# Reading a nanobody interface on a bacterial transcriptional regulator

## The surface under the binder

The surface in question belongs to a predicted transcriptional regulator from Pasteurellaceae, and the sequence shown may be one domain of it.

Target sequence: MTQPEHNKLQLFTAEELAKPPFSIASRSTIWRWVKVGAFPKPIKCGRFRKWLLYDIEQWLLEQRKQALQGE

The binder is a nanobody, numbered here straight along its chain.

Starting binder sequence: QVQLQESGGGLVQAGGSLRLSCAASGSDDPPYFMGWYRQAPGKLRELVAAINVYGSPIYADSVKGRFTISRDNAKNTVYLQMNSLKAEDTAVYYCNAFEFSRGRLLDYWGQGTQVTVSS

The predicted pose of the binder on its target:
């Protein structure tokens, strides 16, 4: 019924963000970026910390936008 | 590394339609985002549409309802169907893909294809 797309509220771990299709950075680098405010903070899901797909994509697009403007 | 090849631009009358295509080569995995930016003379390059690896699109407000982006990951190709074209859509349209590698943004652009909308 629905289109073949992921729910924007889908949640991902740092390990998943480090691997394809995201390949953002190593798990340790992602956490370092969170610590210094360079990456979105995760939400708490029980004992785990995960990121909403929406937040990840907004961050990616902002990096793209900033690269265009910083030239 | 990644090469982007655009096609499908041209001259069209206002109200008409065009379909742009962009094939990516030189990458083992599909880029997370592929999309289209455009630049009119004297203006900054701006996002038109982007589509993630799962097929979920994002559109600039100025093209919502008129343009449709789609993606074929097996062919590493993105398409932009442009309907109800306006003179304001006249620009060079650039295919874009970007990804991260070891925490760095890697950014790829096509050569651009001219779209001209006559009144």
């Amino acid at each position: 019924m629905t289109q073949p797309e992921h729910n924007k509220l889908q949640l991902f771990t740092a390990e998943e963000l480090a691997k394809p299709p995201f390949s953002i950075a190593s798990r340790s680098t992602i956490w370092r970026w969170v610590k210094v405010g360079a990456f979105p903070k995760p939400i708490k899901c029980g004992r785990f910390r995960k990121w909403l797909l929406y937040d990840i994509e907004q961050w990616l697009l902002e990096q793209r936008k900033q690269a265009l403007q910083g030239e | 590394q990644v090469q982007l090849q655009e096609s499908g631009g041209g001259l069209v009358q206002a109200g008409g339609s065009l379909r742009l295509s962009c094939a990516a080569s030189g990458s083992d995995d599909p880029p997370y985002f592929m999309g289209w930016y455009r630049q009119a003379p004297g203006k900054l390059r701006e996002l038109v549409a982007a589509i993630n690896v799962y097929g979920s699109p994002i559109y600039a407000d100025s093209v919502k309802g008129r343009f449709t982006i789609s993606r074929d990951n097996a062919k590493n190709t993105v398409y932009l169907q442009m309907n109800s074209l306006k003179a304001e859509d006249t620009a060079v349209y650039y295919c874009n893909a970007f990804e991260f590698s070891r925490g760095r943004l890697l950014d790829y652009w096509g050569q651009g294809t001219q779209v001209t909308v006559s009144s």

The binder covered a mostly nonpolar patch of the target: helix residues L60, L61 and L68, and loop residues P21, F22 and I24. Polar and charged groups were set into it, notably E57, Q63 and R64. A structure prediction model generated the structures and the binding outcomes alike; nothing was measured.

At the start, binder Y32 and F33 in CDR1 lay on the target helix around E57 and L60, with Y32 also hydrogen-bonded to E57. In CDR2, N52 hydrogen-bonded to E57, V53 sat on P21 and Y54 on H6. In CDR3, F98 and F100 covered the helix, the backbone of G103 hydrogen-bonded to the backbone of I24, and D107 formed a salt bridge with R64. Each mutant below was built on the running best and compared with it.

## The CDR2 edge and its neighbor Y32

We began in CDR2 with Y54F + S56T. For this binder, the predicted association with the target was on par with the running best, which stayed as it was. Binder F54 left target H6 and settled against F12, P21 and F22, a sensible home for a ring without a hydroxyl. T56 made only a glancing contact with H6, much as S56 had with E5 and K8. Binder N96 gained a hydrogen bond to R64, while Y37 lost L68.

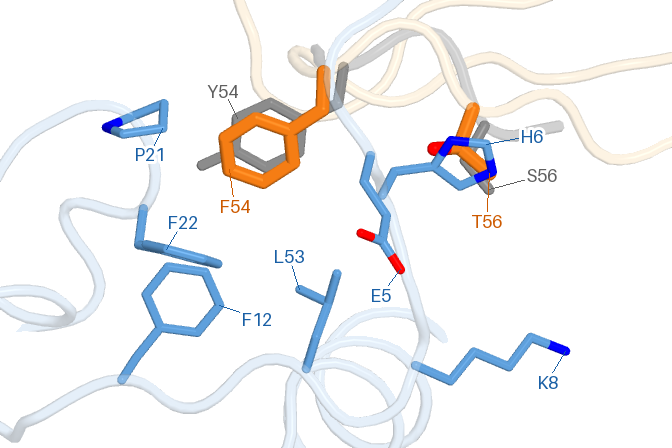
Close-up of binder edits Y54F + S56T near target residues H6, F12, P21 and F22; old side chains are gray, new ones orange and target residues blue. Dashes in these pictures mark polar contacts in a single prediction; a bond that most other predictions lack is treated as absent in the text.

The next mutant paired Y32W in CDR1 with S56Y in CDR2. With these edits, the modelled complex was less stable, and the running best stood. Y32 had touched target P21, F22, E57 and L60 and hydrogen-bonded to E57. The model found no dependable placement for the mutant, so its new contacts are unknown. Tryptophan's extra bulk at 32 may have been hard to seat, but the pair doesn't separate the two edits.

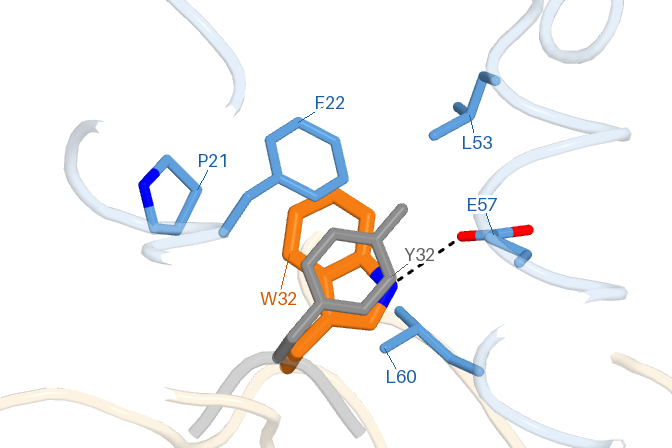
Close-up of binder edit Y32W near target residues P21, F22, E57 and L60.

S56W + N96E joined the edge of CDR2 to the base of CDR3. Predicted target engagement was reduced relative to the running best, so nothing was carried forward. S56 had only brushed target E5 and K8, and N96 only R64. The binding arrangement became uncertain. A large tryptophan may have crowded that edge; simple charge attraction between E96 and R64 would have predicted a gain, so it doesn't explain the loss.

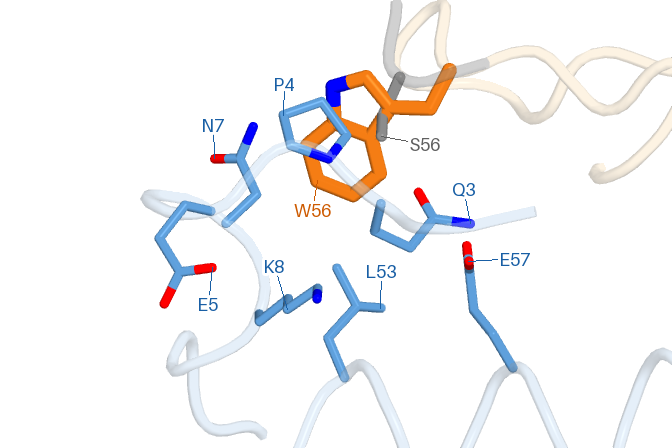
Close-up of binder edit S56W near target residues E5, N7, K8 and L53.

## CDR2 and CDR3 across loop and helix

Y54F returned, this time with F100M in CDR3. The pair was predicted to boost affinity, and this mutant became the running best. Binder F54 again lay on target P21 and F22 rather than H6. M100 kept I24, W59 and L60 but gave up Q63, so a simple tally of contacts doesn't explain the gain. Methionine's flexibility may have helped it fit. Y54F had been neutral beside S56T, which points toward F100M without proving it.

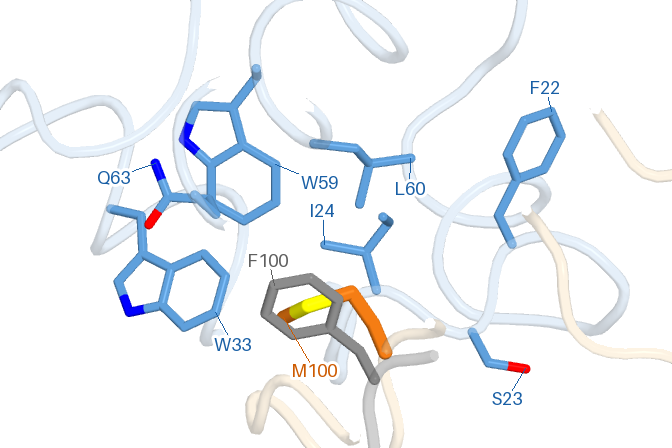
Close-up of binder edit F100M near target residues I24, W59, L60 and Q63.

On that new background we tried Y32W + F54I. For this binder, the predicted association was strongly disfavored relative to the running best, which was kept. The edits replaced the Y32 contacts with E57 and its neighbors, and the F54 contacts with target P21 and F22. No reliable pose emerged to show what took their place. Isoleucine has no aromatic ring and may have covered the proline and phenylalanine less well, though W32 was changed at the same time.

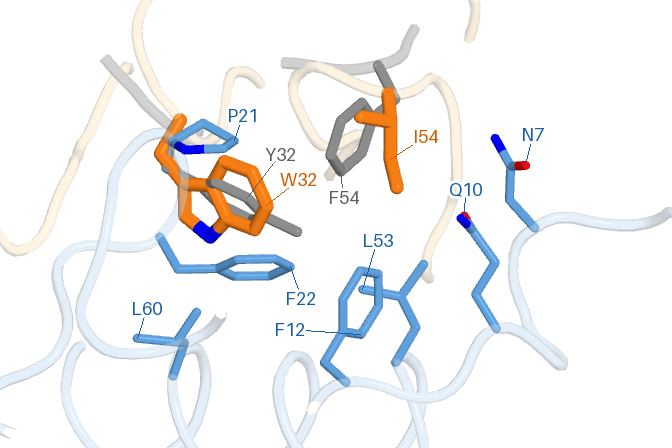
Close-up of binder edits Y32W + F54I near target residues P21, F22, L53 and L60.

V53F + F98I changed one nonpolar residue in each of CDR2 and CDR3. The modelled complex was less stable, and the running best was unchanged. Binder F53 stayed on target P21, just as V53 had. I98 held on to R64 but lost L60 and L61, and Y37 and W109 both came away from L68. The smaller isoleucine probably covered less of the helix than the phenylalanine ring did.

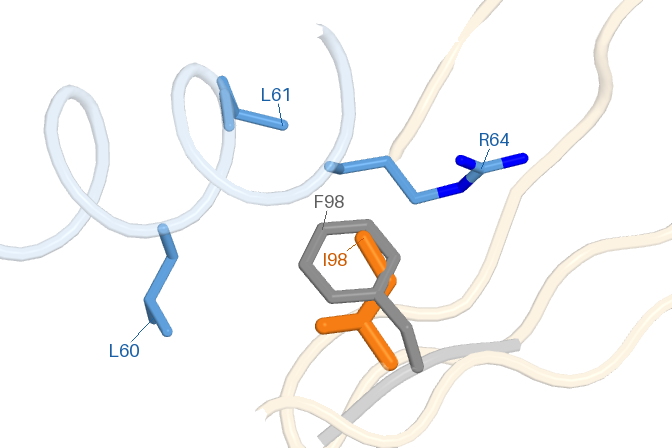
Close-up of binder edit F98I near target residues L60, L61 and R64.

D29S + M100L followed, in CDR1 and CDR3. Predicted engagement was reduced relative to the running best, and the edits were dropped. Here the contacts offer no explanation: position 29 had no steady target contact before or after, and L100 touched the same I24, W59 and L60 as M100.

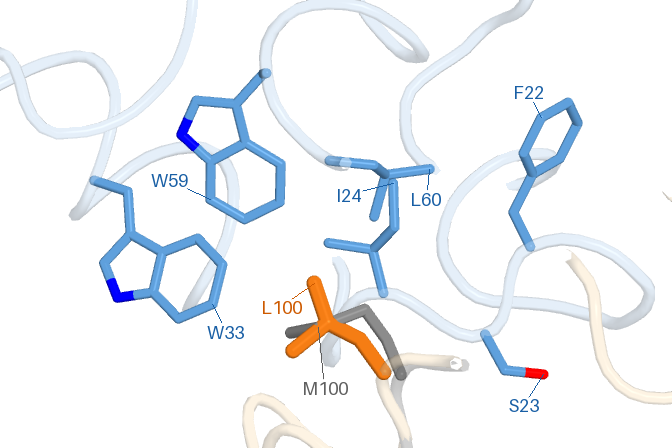
Close-up of binder edit M100L near target residues I24, W33, W59 and L60.

## CDR1 and the backbone contact at G103

Y32R + G103L put a positive charge in CDR1 and a side chain on a CDR3 glycine. The pair was predicted to reduce affinity greatly, so the running best held. Y32 had its contacts around target E57, and G103 its backbone hydrogen bond with I24. The model could no longer place the binder with confidence. Leucine's added bulk may have disturbed the close backbone approach at 103, but R32 was also present.

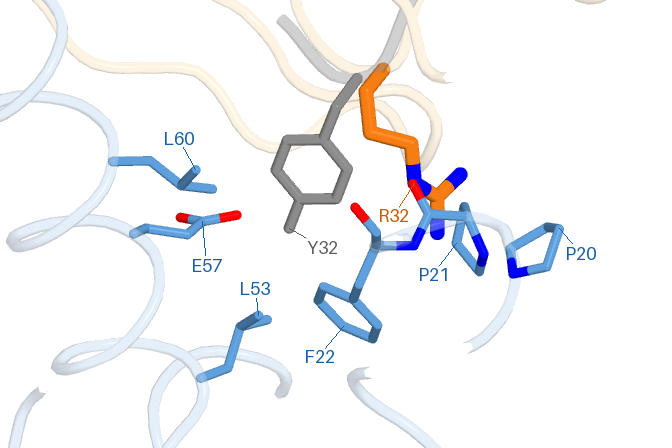
Close-up of binder edit Y32R, laid onto the earlier design's pose, near target residues P21, F22, E57 and L60.

F33L + G103Q tested the same glycine with a polar side chain. For this binder, the predicted association was again strongly disfavored, and the running best remained. F33 had lain on target E57, L60 and L61, while G103 paired with the I24 backbone. Once more the pose was unresolved. Losing the aromatic ring at 33 may have contributed; the pair cannot say how much.

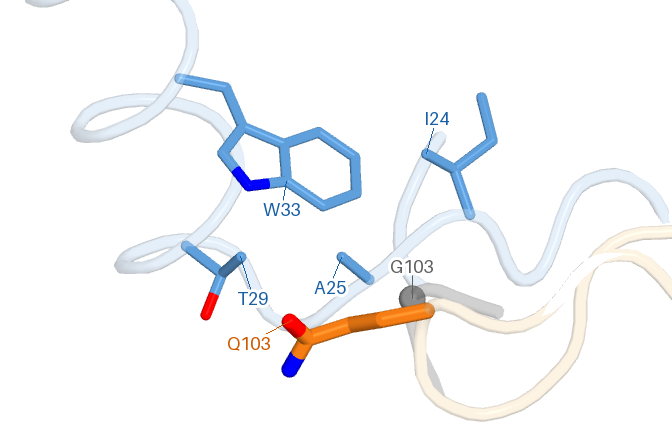
Close-up of binder edit G103Q near target residues I24, A25, T29 and W33.

Y32K + L105N came next. The modelled complex was equally stable, within the doubt of the prediction, and the running best was retained. The binder shifted on the target. K32 hydrogen-bonded to the backbone of F22 and S23 and touched I24 and L60, while N105 traded R64 for faint contact with Q63 and A67. Binder D29 reached S23, P30 reached P21 and F33 reached R64; in exchange, F33 lost E57, Y37 lost L68 and V53 lost P21. Lysine's polar end probably helped offset the lost tyrosine contacts.

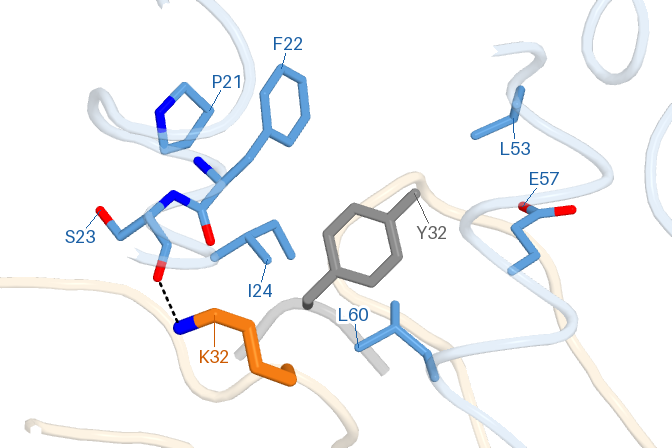
Close-up of binder edit Y32K near target residues F22, S23, I24, E57 and L60.

## Along CDR3

N96Q + S101T made two modest changes in CDR3. Predicted engagement was greatly reduced relative to the running best, which did not change. N96 had touched target R64 only lightly, and S101 had done the same with S23. The mutant had no trustworthy pose, and such light contacts don't explain so large a loss.

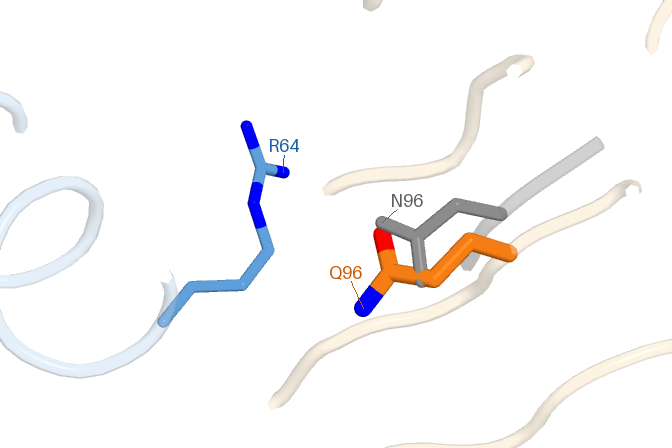
Close-up of binder edit N96Q near target residue R64.

M100I + R102E changed shape at one position and charge at the other. The pair was predicted to reduce affinity greatly, and it was set aside. M100 had covered target I24, W59 and L60; R102 had merely grazed S23 and I24. The replacement contacts could not be determined. Isoleucine is shorter and stiffer than methionine, which may have cost it reach, though the charge reversal at 102 came with it.

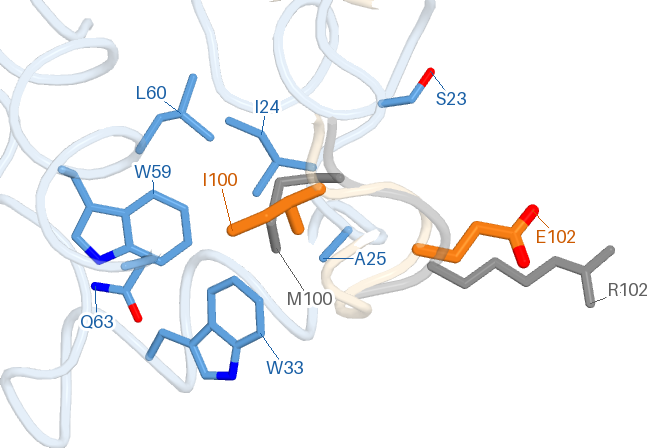
Close-up of binder edits M100I + R102E near target residues S23, I24, W59 and L60.

F33Y + S101L linked CDR1 with the CDR3 tip. For this binder, the predicted association was strongly favored over the running best, and it became the new one. Y33 kept target E57 but gave up L60 and L61, while L101 only skimmed S23 and I24. Around them, Y37 gained a hydrogen bond to R64, M100 gained Q63, and the backbone of R102 paired with that of S23. Y32 lost P21, Y37 lost L68 and M100 lost L60. Tyrosine's hydroxyl may suit the polar surroundings of E57, but the two edits were never separated.

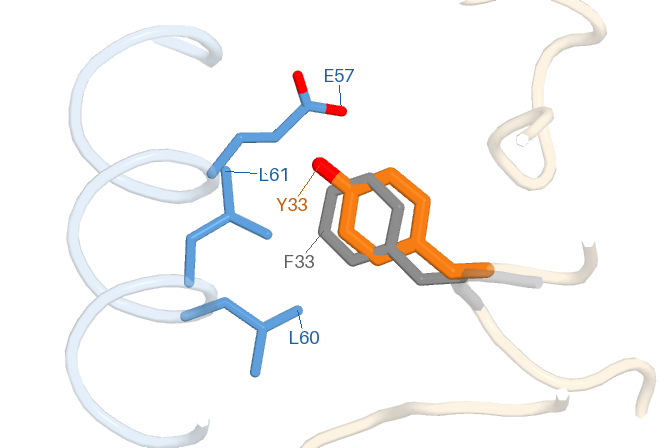
Close-up of binder edit F33Y near target residues E57, L60 and L61.

## The salt bridge at R64 and its surroundings

D29Y + D107E lengthened an acidic side chain in CDR3 and added a ring in CDR1. The modelled complex was less stable, so the running best stayed. Y29 did lie on target P20, and E107 kept the salt bridge with R64. Binder Y32 gained P21, Y33 gained L61 and Y37 packed against R64, but Y33 lost E57, F98 lost L60 and M100 lost Q63. The longer glutamate may have changed the spacing around R64.

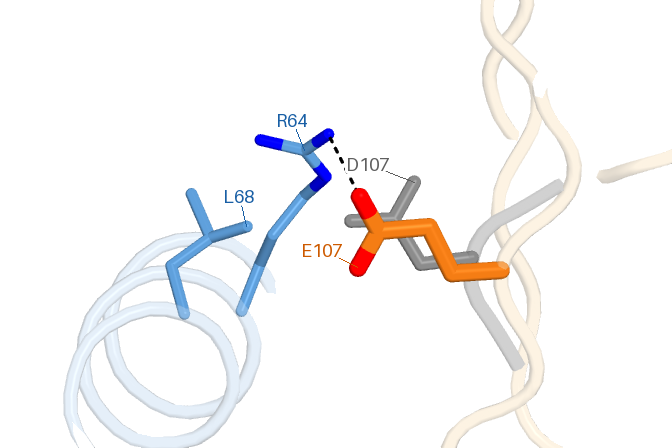
Close-up of binder edit D107E near target residues R64 and L68.

N52D + D107E kept that glutamate and changed CDR2 instead. Predicted engagement was reduced relative to the running best, and neither edit was carried forward. N52 had hydrogen-bonded to target E57; D52 sat against it with the same negative charge, a likely source of repulsion. E107 still bridged to R64. Y32 gained P21, Y33 gained L61 and Y37 packed on R64, while M100 and L105 lost Q63 and the R102 backbone lost its bond to I24.

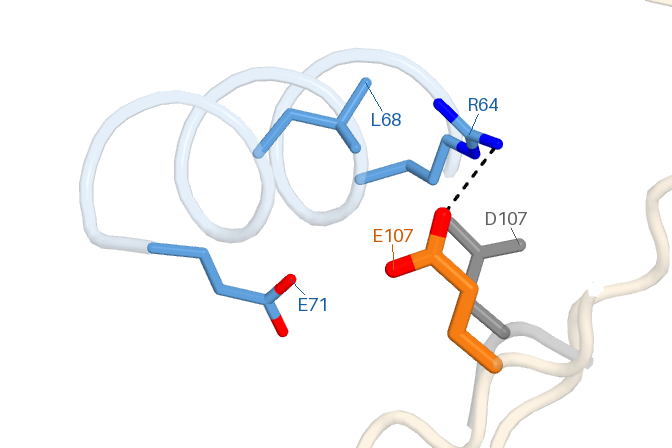
Close-up of binder edit D107E, made alongside N52D, near target residues R64, L68 and E71.

S56T + D107E was predicted to reduce affinity greatly, and the running best was left in place. By this stage binder S56 hydrogen-bonded to target N7; T56 lost that bond and only grazed E5. The salt bridge to R64 survived. D29 gained P20, Y33 gained L61 and M100 gained L60, but Y33 lost E57, M100 lost Q63 and the R102 backbone lost S23. Threonine's extra methyl group may have been awkward near N7.

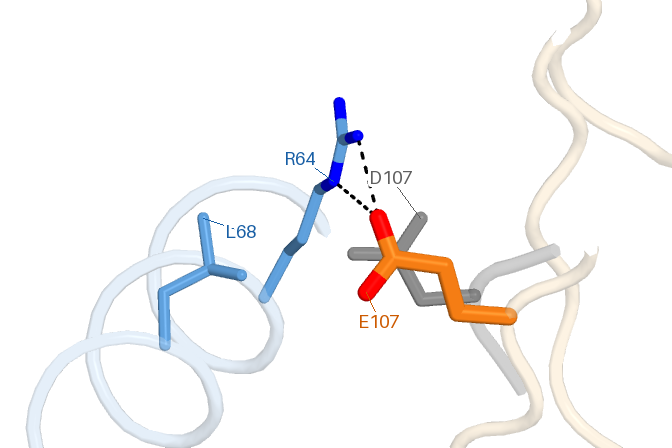
Close-up of binder edit D107E, made alongside S56T, near target residues R64 and L68.

## The nonpolar pocket, E57 and the N7 contact

F54K + N96F swapped a ring for a charge in CDR2 and did the reverse of polar in CDR3. For this binder, the predicted association was strongly disfavored, and the running best stood. F54 had lain among target P21, F22 and L53, and N96 had hydrogen-bonded to R64. No clear pose showed what followed. A charged lysine is a poor match for that nonpolar pocket, though F96 may share the blame.

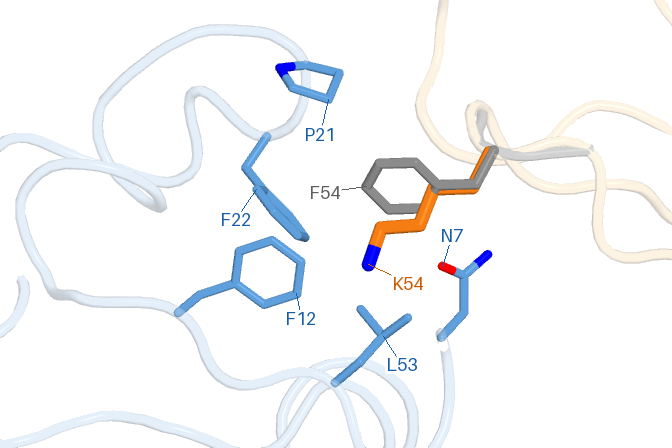
Close-up of binder edit F54K, laid onto the earlier design's pose, near target residues F12, P21, F22 and L53.

Y32R + N96S brought arginine back to CDR1. The modelled complex was about equally stable, and the running best was kept. R32 gave up target E57 and L60, stayed on F22 and hydrogen-bonded to the backbone of P21. S96 kept the hydrogen bond to R64. Y37 gained R64 and L68, and R45 gained L68, while V53 lost P21 and F54 lost F22. The new polar contact probably offset part of what tyrosine had provided.

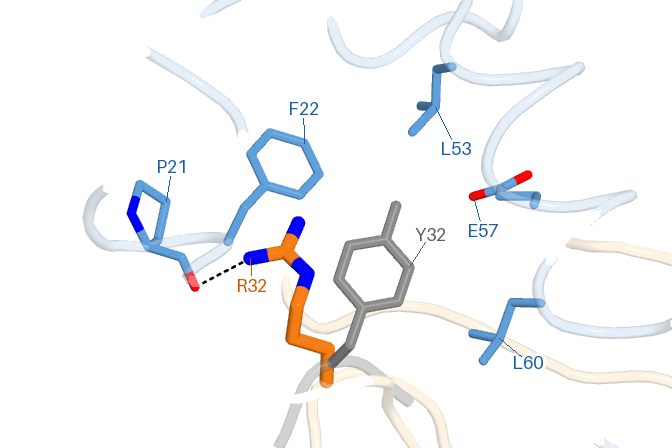
Close-up of binder edit Y32R near target residues P21, F22, E57 and L60.

S56T + L101G returned to the CDR2 edge and the CDR3 tip. Predicted engagement was greatly reduced relative to the running best, which was unchanged. T56 lost the hydrogen bond to target N7, leaving faint contact with Q3 and H6; G101 touched only S23, and lightly. Y33 gained L61 and M100 gained L60, but Y33 lost E57, M100 lost Q63 and the R102 backbone lost S23. Losing the N7 bond is a plausible part of the cause, with L101G unresolved beside it.

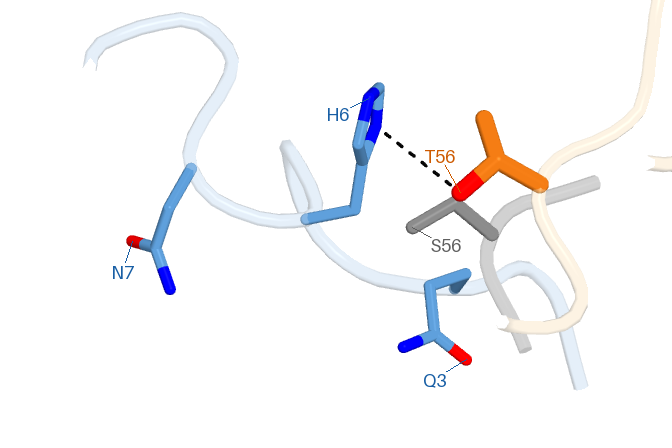
Close-up of binder edit S56T near target residues Q3, H6 and N7.

The overall best was therefore the F33Y + S101L mutant, which also carried Y54F and F100M. It was predicted to bind far better than the starting design, with moderate confidence in its interface.

Final binder sequence: QVQLQESGGGLVQAGGSLRLSCAASGSDDPPYYMGWYRQAPGKLRELVAAINVFGSPIYADSVKGRFTISRDNAKNTVYLQMNSLKAEDTAVYYCNAFEMLRGRLLDYWGQGTQVTVSS

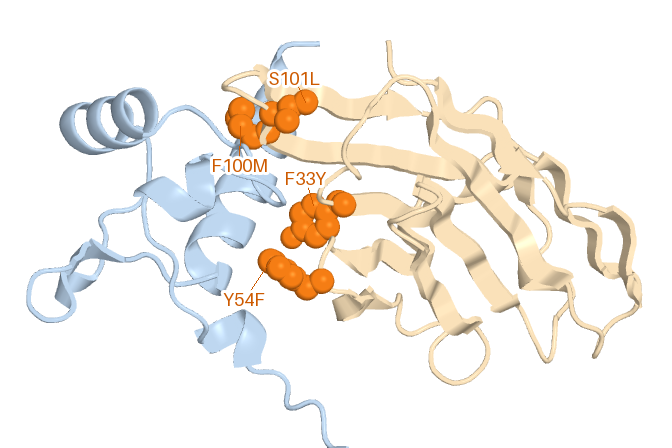
The whole final complex, with the target pale blue, the binder pale orange and the side chains that differ from the start shown as orange spheres.

## What this target wants from a binder

The predictions favor an aromatic residue at binder position 54, over target P21, F22 and L53. Isoleucine and lysine there both accompanied large losses. At 98, phenylalanine covers L60 and R64, and the isoleucine mutant did worse. At 100, methionine beside I24, W33, W59 and Q63 is the favored choice; leucine and isoleucine came with losses, always alongside another edit.

Near E57, the predictions favor tyrosine at 33 and asparagine at 52, and advise against adding negative charge at 52. Tyrosine at 32 suits this region too, but lysine and arginine held level in some pairs. Tryptophan at 32 did poorly in both of its pairs.

For the polar contacts, keep aspartate at 107 for R64: glutamate preserved the salt bridge, yet every mutant carrying it fell behind. Serine at 56 is the safer choice in the final design, where it bonds to N7. At 96, asparagine or serine can serve R64, while glutamate, glutamine and phenylalanine appeared only in losing pairs. Keep glycine at 103, where the backbone meets I24; both replacements came with large losses. Leucine at 101 belongs to the best design, but its own share of the gain is unknown.

Since the edits came in pairs, these are preferences to test one at a time, and whether any of these designs really binds remains unknown.